# Designing a minibinder against a bacterial LmbE-like protein

An arginine stands out on this face of a bacterial LmbE-like protein, projecting from a helix that runs beside the open edge of a β-sheet. A 93-residue minibinder is modelled across both helix and edge.

Target sequence: MLPLALPSGPLRLLCLGAHCDDIEIGCGGTVLRLLEANPGAEVTWVVFTGSTTRRDEAAAAAEIFLARAGERRMEFNSYRESFLPQAWGAVKEDFERIKRLARPTLVLTHCRHDDHQDHRLLAELSWNTFRDHLILEYEIPKYEGDLGNPNLFVPLDRDHAEAKITNLMRCFASQRARAWFDPETFRGLMRLRGVGCNAPSGMAEAFTVRKMVV

Starting binder: SEEIKKIIKEIEDEIFLVRVALSMLRRQIENDGEVPSGKYTVIYSSNDDDDDDNNIKEETFEIDDDQAEKDLRELRRELIRLRALLEELKEML

Structure prediction before any mutation:
Amino acid sequence: MLPLALPSGPLRLLCLGAHCDDIEIGCGGTVLRLLEANPGAEVTWVVFTGSTTRRDEAAAAAEIFLARAGERRMEFNSYRESFLPQAWGAVKEDFERIKRLARPTLVLTHCRHDDHQDHRLLAELSWNTFRDHLILEYEIPKYEGDLGNPNLFVPLDRDHAEAKITNLMRCFASQRARAWFDPETFRGLMRLRGVGCNAPSGMAEAFTVRKMVV
Amino acid sequence: SEEIKKIIKEIEDEIFLVRVALSMLRRQIENDGEVPSGKYTVIYSSNDDDDDDNNIKEETFEIDDDQAEKDLRELRRELIRLRALLEELKEML
């Protein structure tokens, strides 16, 4: 399959997650690949909810995933989980501030068809805020079964795929009791998406792109 | 009082920022520079419903190989002081 190249110039990556672990689950391998390929990249990593324990875990994970970034901006907000839509105005103001600070060339955010209301709000605000930007909408595996049909694939080498899994399990100890929070869940999704793009390693992460200009 | 509760929250936010900095320094020292030297900006936002504006705290940390062990000791002392103050304030509620 013929790959598309990112626009020339420095990478300014914006990663948005509603909850602690969302970014790592959805696009952690892509972040690792992008930072290895783009020395000096700027990253802004924003998580909108989380208890004190969850935020400690998210901060530790972000430090690991962003280790190869040139510049790192890590933002942790304290919005109430499941109630982001109730805080729409404040979250929108945060999006406008983040746009000015990060000036992203690439945005990684939730999928608009995600069944979780917090994820959909971030997808909506990402679409409405970043108009001159490439937006990739990542997927989260969950009980509701809303993965859909992504149209953009990022092949991962095996090292990035395994680093994603290892660091998810290591950093988010509070989530290990959940049956779906398991190495096989994460490996399984990456393996299925690898089939979807004939990935050389057999592993990929997948995204929805609503609009792209070449 | 509501004033004491506000101070408690500010100290809790500062404790979080100090713990992030400690985590970075420990990994640099103990894991052969796993966290590279350089500037790190951490932003913490408090979303208090009774404010018109969100309370945003931003800290920029400089991770420097030559100062890492000194900075680690200083932050550990600061963490101990903040936790002691937090405990004292919570007893006043």
């Amino acid at each position: 399959m013929l790959p598309l190249a990112l626009p020339s110039g420095p990478l300014r990556l914006l990663c948005l997650g509603a909850h602690c672990d969302d970014i790592e689950i959805g696009c952690g391998g892509t972040v690792l690949r992008l930072l290895e390929a783009n020395p000096g990249a700027e990253v802004t990593w924003v998580v909108f909810t989380g208890s004190t324990t969850r935020r400690d875990e998210a901060a530790a994970a972000a430090e690991i995933f962003l280790a190869r970034a040139g510049e790192r901006r890590m933002e942790f907000n304290s919005y109430r989980e499941s109630f982001l839509p109730q805080a729409w105005g404040a979250v929108k103001e945060d999006f406008e501030r983040i746009k000015r600070l990060a000036r992203p060339t690439l945005v990684l955010t939730h999928c608009r068809h995600d069944d979780h209301q917090d994820h959909r709000l971030l997808a909506e605000l990402s679409w409405n805020t970043f108009r001159d930007h490439l937006i990739l909408e990542y997927e989260i595996p969950k009980y509701e079964g809303d993965l859909g049909n992504p149209n953009l694939f990022v092949p991962l080498d095996r090292d990035h795929a395994e680093a994603k899994i290892t660091n998810l399990m290591r950093c988010f100890a509070s989530q290990r009791a959940r049956a779906w929070f398991d190495p096989e869940t994460f490996r399984g999704l990456m393996r299925l998406r690898g089939v979807g793009c004939n990935a050389p390693s057999g592993m990929a992460e997948a995204f929805t792109v609503r609009k792209m200009v070449v | 009082s509501e004033e004491i509760k506000k101070i408690i929250k500010e100290i809790e936010d500062e404790i979080f920022l100090v713990r992030v900095a400690l985590s970075m320094l420990r990994r640099q020292i103990e894991n052969d520079g796993e966290v590279p030297s350089g500037k790190y900006t951490v932003i913490y936002s408090s979303n208090d419903d009774d404010d018109d504006d969100n309370n945003i705290k931003e800290e920029t940390f400089e991770i420097d190989d030559d100062q890492a062990e000194k900075d680690l000791r200083e932050l550990r002392r600061e963490l101990i002081r903040l936790r002691a103050l937090l405990e004292e304030l919570k007893e006043m509620l």

That arginine, Arg55, and nearby target Phe76 both touch the binder's Phe16 and Tyr44. On the binder's first helix, Arg19 and Arg27 form salt bridges with target Asp56 and Glu63. Its first strand pairs backbone to backbone with the target from Arg72 to Ser78. All structures and binding changes here come from a prediction model's assessment of each interface, not from measurement.

## 1. Binder positions 39 and 44

Swapped into the starting design, lysine 39 to leucine and tyrosine 44 to histidine impair predicted binding. Both lie on the pairing strand, where Lys39 only grazes target Arg72, while Tyr44 hydrogen-bonds to target Arg55 and rests against Phe76. A shorter histidine may not span that gap, but the mutant cannot be placed reliably, so its contacts are unknown.

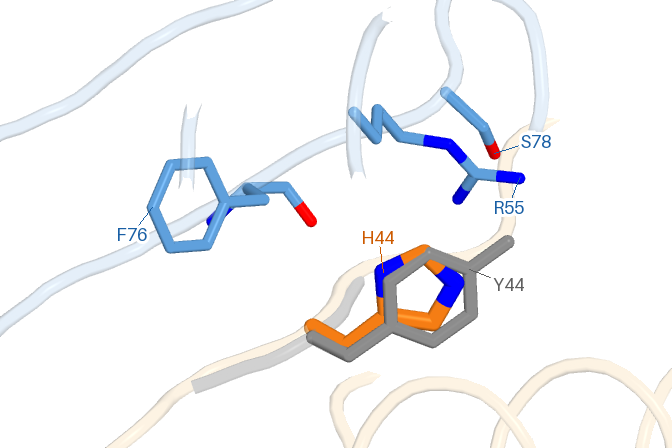
Tyrosine 44 to histidine, with the old side chain gray, the new one orange, and target Arg55, Phe76 and Ser78 blue. The close-ups each come from a single predicted structure, whose polar contacts are dashed; the discussion ignores those that don't recur across predictions.

## 2. Binder positions 34 and 43

Under glutamate 34 to leucine and isoleucine 43 to asparagine, predicted affinity goes down. Loop residue Glu34 is peripheral, whereas Ile43 pairs with the backbone of target Met74 and Phe76. No dependable complex emerges, perhaps because asparagine favors a strand less than isoleucine does.

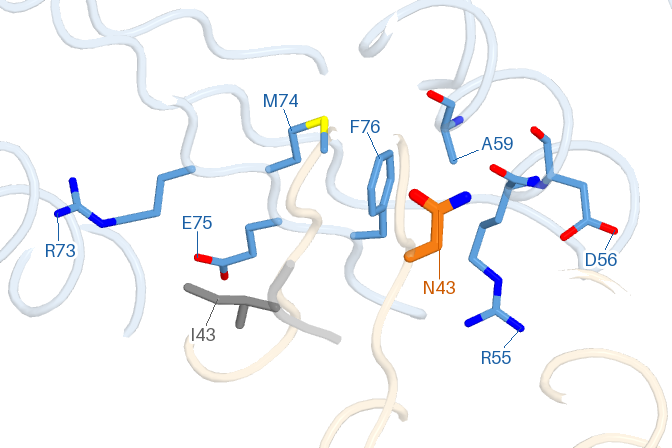
Isoleucine 43 to asparagine, overlaid on the earlier pose, near target Met74, Glu75 and Phe76.

## 3. Binder positions 23 and 36

Serine 23 to threonine with proline 36 to lysine, assessed against the target, gives a computed loss in affinity. Helical Ser23 hydrogen-bonds to target Glu63, and Pro36 leans on target Ala67. The new arrangement is uncertain. Threonine could strain the helix, or losing proline could loosen its loop.

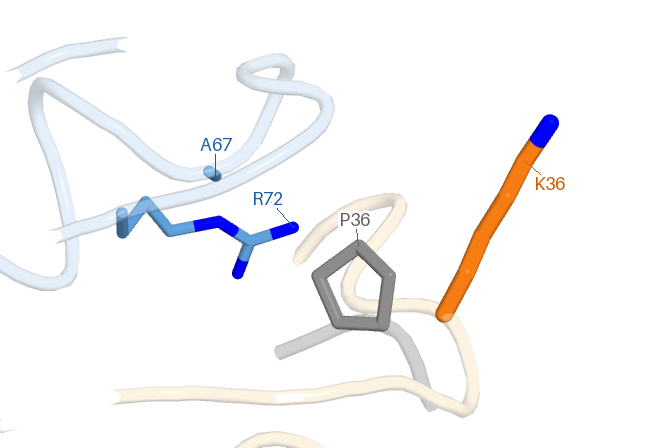
Proline 36 to lysine, with target Ala67 and Arg72.

## 4. Binder positions 20 and 43

The mutant carrying valine 20 to alanine and isoleucine 43 to leucine, modelled with the target, seems a weaker binder. Val20 brushes the target helix, and Ile43 lies against target Glu75. Alanine removes bulk and leucine gives up strand-favoring β-branching, but with no trustworthy placement, either could be responsible.

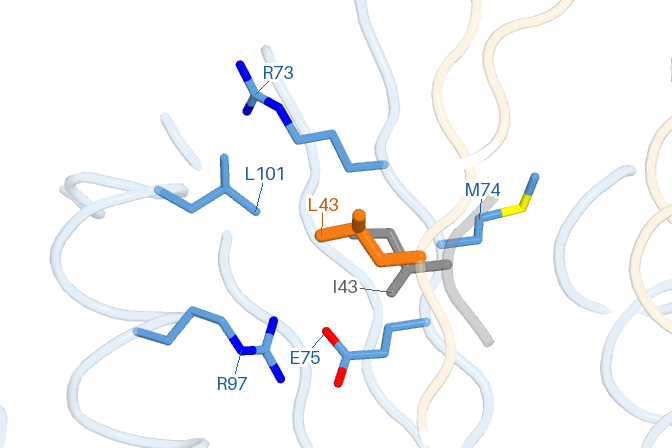
Isoleucine 43 to leucine, with target Arg73, Glu75 and Arg97.

## 5. Binder positions 23 and 47

When serine 23 to histidine and asparagine 47 to valine enter the binder, expected affinity falls. Asn47, far along the pairing strand, hydrogen-bonds to target Ser78 and Tyr79. Valine's side chain cannot hydrogen-bond, and histidine may crowd target Glu63, though the model leaves the geometry unsettled.

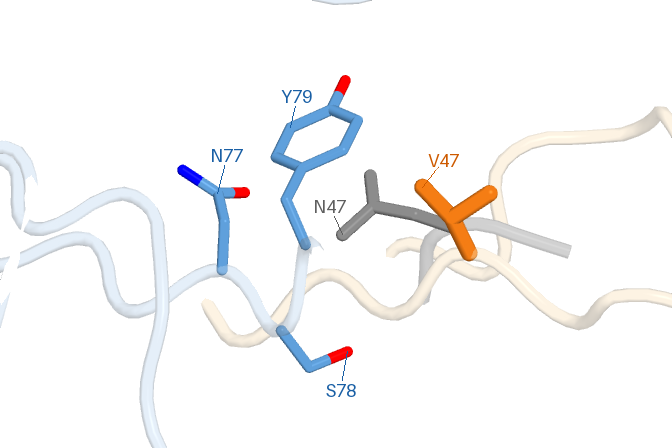
Asparagine 47 to valine, with target Asn77, Ser78 and Tyr79.

## 6. Binder positions 45 and 47

Introduced into the running best, serine 45 to leucine and asparagine 47 to leucine weaken predicted binding. Ser45 pairs with the target backbone and hydrogen-bonds to target Asn77, next to the polar contacts of binder Asn47. The leucines may leave these partners unsatisfied, but no credible docking is available to show it.

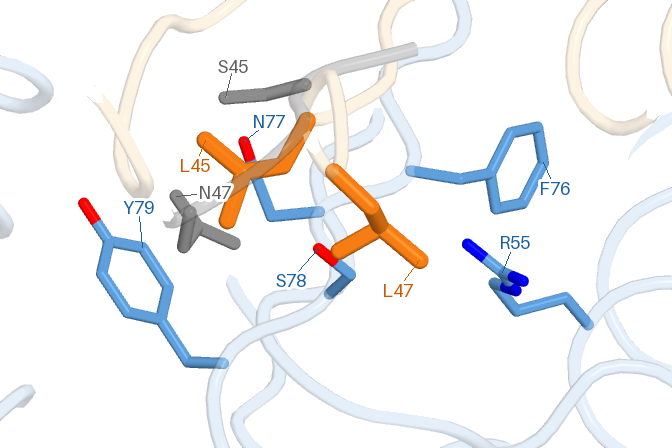
Serine 45 and asparagine 47 to leucine, overlaid on the earlier pose, near target Asn77, Ser78 and Tyr79.

## 7. Binder positions 27 and 34

With arginine 27 to histidine and glutamate 34 to aspartate, computed affinity declines. Arg27 lies along target Glu63 and Ile64, while Glu34 scarcely reaches the target. The mutant's position is unresolved, but a short, mostly neutral histidine would probably forfeit the salt bridge to Glu63.

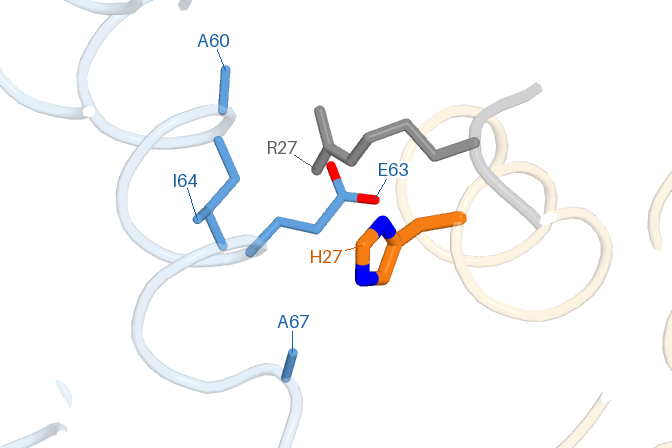
Arginine 27 to histidine, with target Ala60, Glu63 and Ile64.

## 8. Binder positions 16 and 43

Phenylalanine 16 to histidine with isoleucine 43 to valine registers a predicted loss in affinity. Helical Phe16 nestles among target Arg55, Ala59 and Phe76, and Ile43 meets target Glu75. Both edits trim nonpolar surface, but the complex is too uncertain to explain the loss.

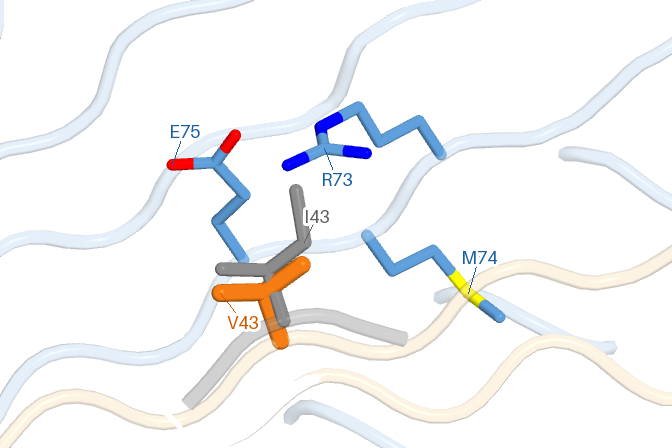
Isoleucine 43 to valine, with target Arg73, Met74 and Glu75.

## 9. Binder positions 16 and 47

Modelled in complex, the mutant with phenylalanine 16 to leucine and asparagine 47 to phenylalanine appears to bind more weakly. One edit removes the ring beside target Arg55, and the other removes a hydrogen-bonding amide beside target Ser78 and Tyr79. What replaces those contacts cannot be predicted with confidence.

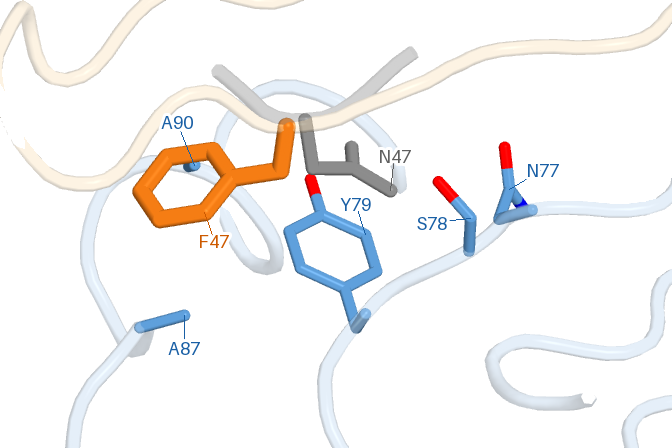
Asparagine 47 to phenylalanine, with target Tyr79, Ala87 and Ala90.

## 10. Binder positions 16 and 41

When the binder takes phenylalanine 16 to tyrosine and threonine 41 to asparagine, predicted affinity drops. Thr41 pairs with target Arg72 and Met74. Asparagine may weaken that strand, or tyrosine's hydroxyl may fit poorly near target Ala59. With no firm structure, neither idea can be checked. The starting design remains the running best.

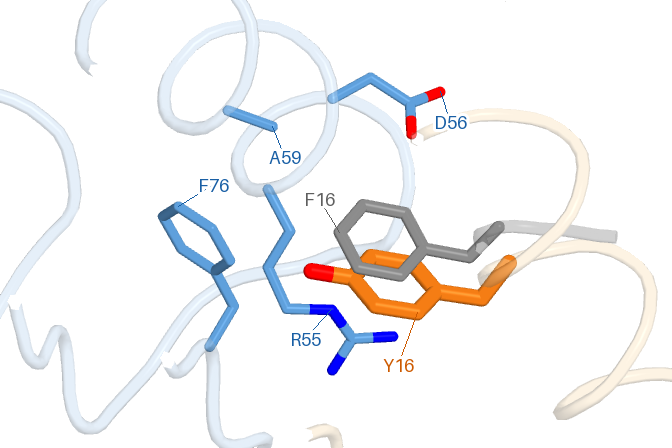
Phenylalanine 16 to tyrosine, with target Arg55, Ala59 and Phe76.

## 11. Binder positions 16 and 47

Swapped into the running best, phenylalanine 16 to glutamate and asparagine 47 to glutamate greatly boost predicted binding. Glu16 still lies against target Arg55 and now forms a salt bridge with it. Glu47 keeps touching target Tyr79 but loses the asparagine's hydrogen bonds.

Elsewhere, binder Val20 settles against target Arg55 and binder Met24 against target Met74, while binder Arg19 comes close to the like charge of Arg55. The binder's Ser23, Tyr44 and Ser45 lose hydrogen bonds to target Glu63, Arg55 and Asn77, respectively. The new charge pair plausibly outweighs these losses, although neither edit is tested alone. Both are carried forward.

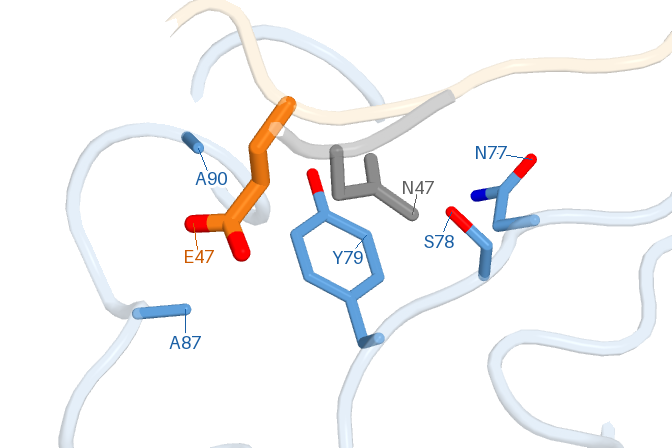
Asparagine 47 to glutamate, with target Asn77, Ser78 and Tyr79.

## 12. Binder positions 16 and 19

Under glutamate 16 to glutamine and arginine 19 to asparagine, predicted affinity goes down sharply. Glu16 and Arg19 pair with target Arg55 and Asp56, matching neighboring charges with their opposites. Neutral amides cannot form salt bridges, which may be why the mutant finds no convincing fit. Neither edit is kept.

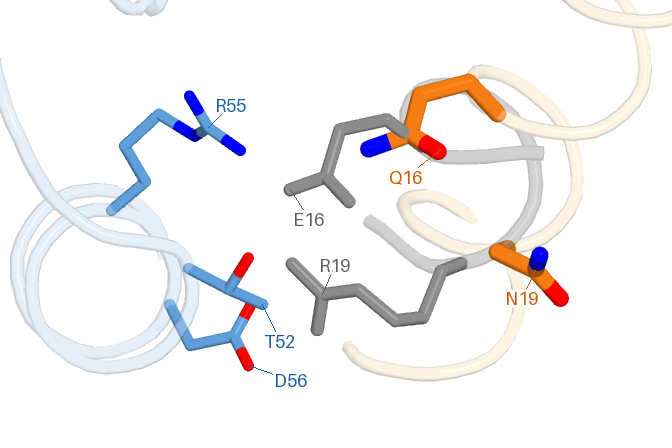
Glutamate 16 to glutamine and arginine 19 to asparagine, with target Thr52, Arg55 and Asp56.

## 13. Binder positions 23 and 40

Serine 23 to glycine with tyrosine 40 to leucine, assessed against the target, yields a computed gain in affinity. On the strand, Tyr40 rests on target Arg72, whereas Leu40 also reaches Met74, a natural partner for an aliphatic side chain. Position 23 makes only glancing contact before and after.

Binder Met24 and Arg27 gain packing against target Ala59 and Glu63, perhaps because glycine leaves the helices more room. Binder Ser45 regains its bond to target Asn77, while binder Val42 parts from target Phe76. Both edits join the running best.

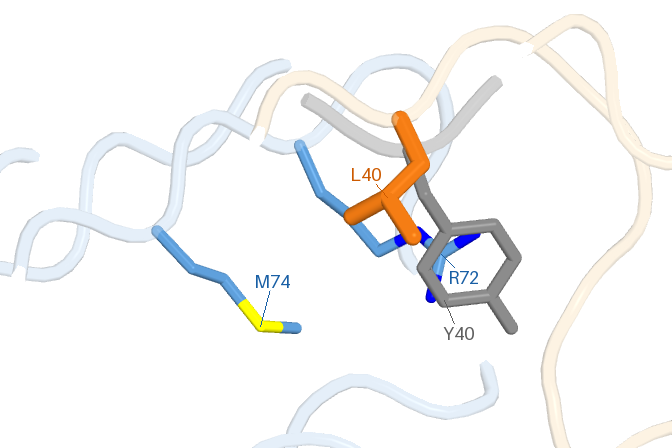
Tyrosine 40 to leucine, with target Arg72 and Met74.

## 14. Binder positions 47 and 63

The mutant with glutamate 47 to tyrosine and isoleucine 63 to leucine, modelled in complex, seems a stronger binder. Tyr47 retains contact with target Tyr79, extends to Ala87 and Ala90, and restores a backbone hydrogen bond with Ser78. Binder loop residue 63 merely skims target Arg72 in either form, so the ring's wider reach is the likelier cause. Both edits are kept.

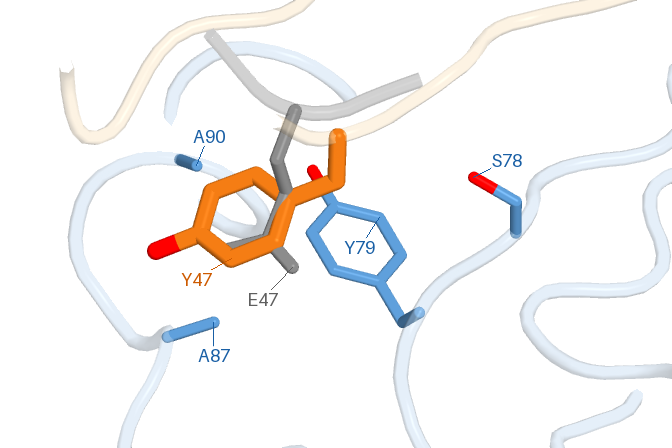
Glutamate 47 to tyrosine, with target Ser78, Tyr79, Ala87 and Ala90.

## 15. Binder positions 33 and 44

When glycine 33 to proline and tyrosine 44 to methionine go into the binder, expected affinity falls. Met44 stays against target Arg55 and trades Ser78 for Phe76, while position 33 has no lasting target contact either way. Binder Arg19 even loses its unfavorable closeness to Arg55, so the contacts do not explain the loss. The edits are dropped.

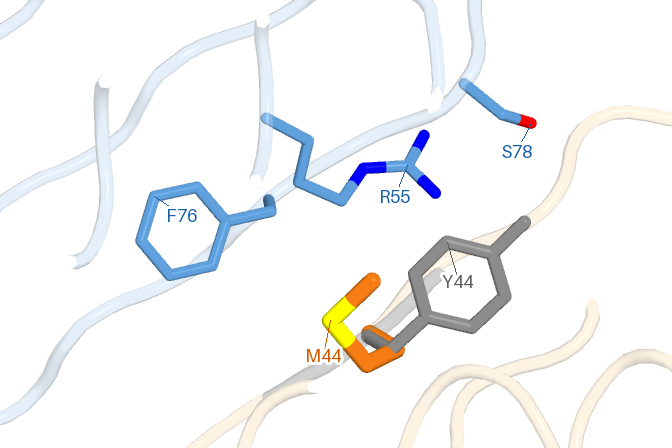
Tyrosine 44 to methionine, with target Arg55, Phe76 and Ser78.

## What this target wants from a binder

Mutant 14 is the overall best, with a confidently modelled interface and far better predicted binding than the start. It carries Glu16, Gly23, Leu40, Tyr47 and Leu63.

Final binder: SEEIKKIIKEIEDEIELVRVALGMLRRQIENDGEVPSGKLTVIYSSYDDDDDDNNIKEETFELDDDQAEKDLRELRRELIRLRALLEELKEML

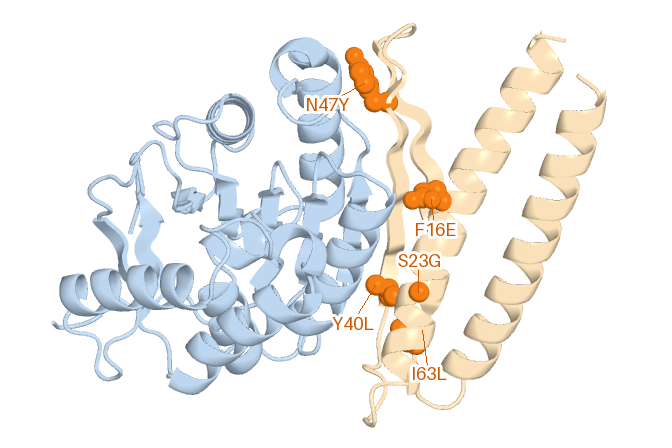
The final complex, with the target pale blue, the binder pale orange, and side chains that differ from the start as orange spheres.

On the binder's helix, the predictions favor complementary charges: glutamate at 16 for target Arg55, and arginines at 19 and 27 for target Asp56 and Glu63. Between them sit nonpolar Val20 and Met24, which cover target Phe76, and a very small residue at 23.

On the binder's strand, they favor backbone pairing through Lys39, β-branched Thr41 and Ile43, and small, polar Ser45. Leucine at 40 reaches target Met74, tyrosine at 44 flanks target Arg55, and tyrosine at 47 spans target Tyr79, Ala87 and Ala90. A ring at 47 is no guarantee, since phenylalanine there accompanies a predicted loss when paired with leucine at 16.

Because every edit comes paired, these preferences remain inferences. The predictions argue against neutralizing the helix's salt bridges, enlarging residue 23, replacing Tyr44, or putting poorer strand formers at 41 and 43.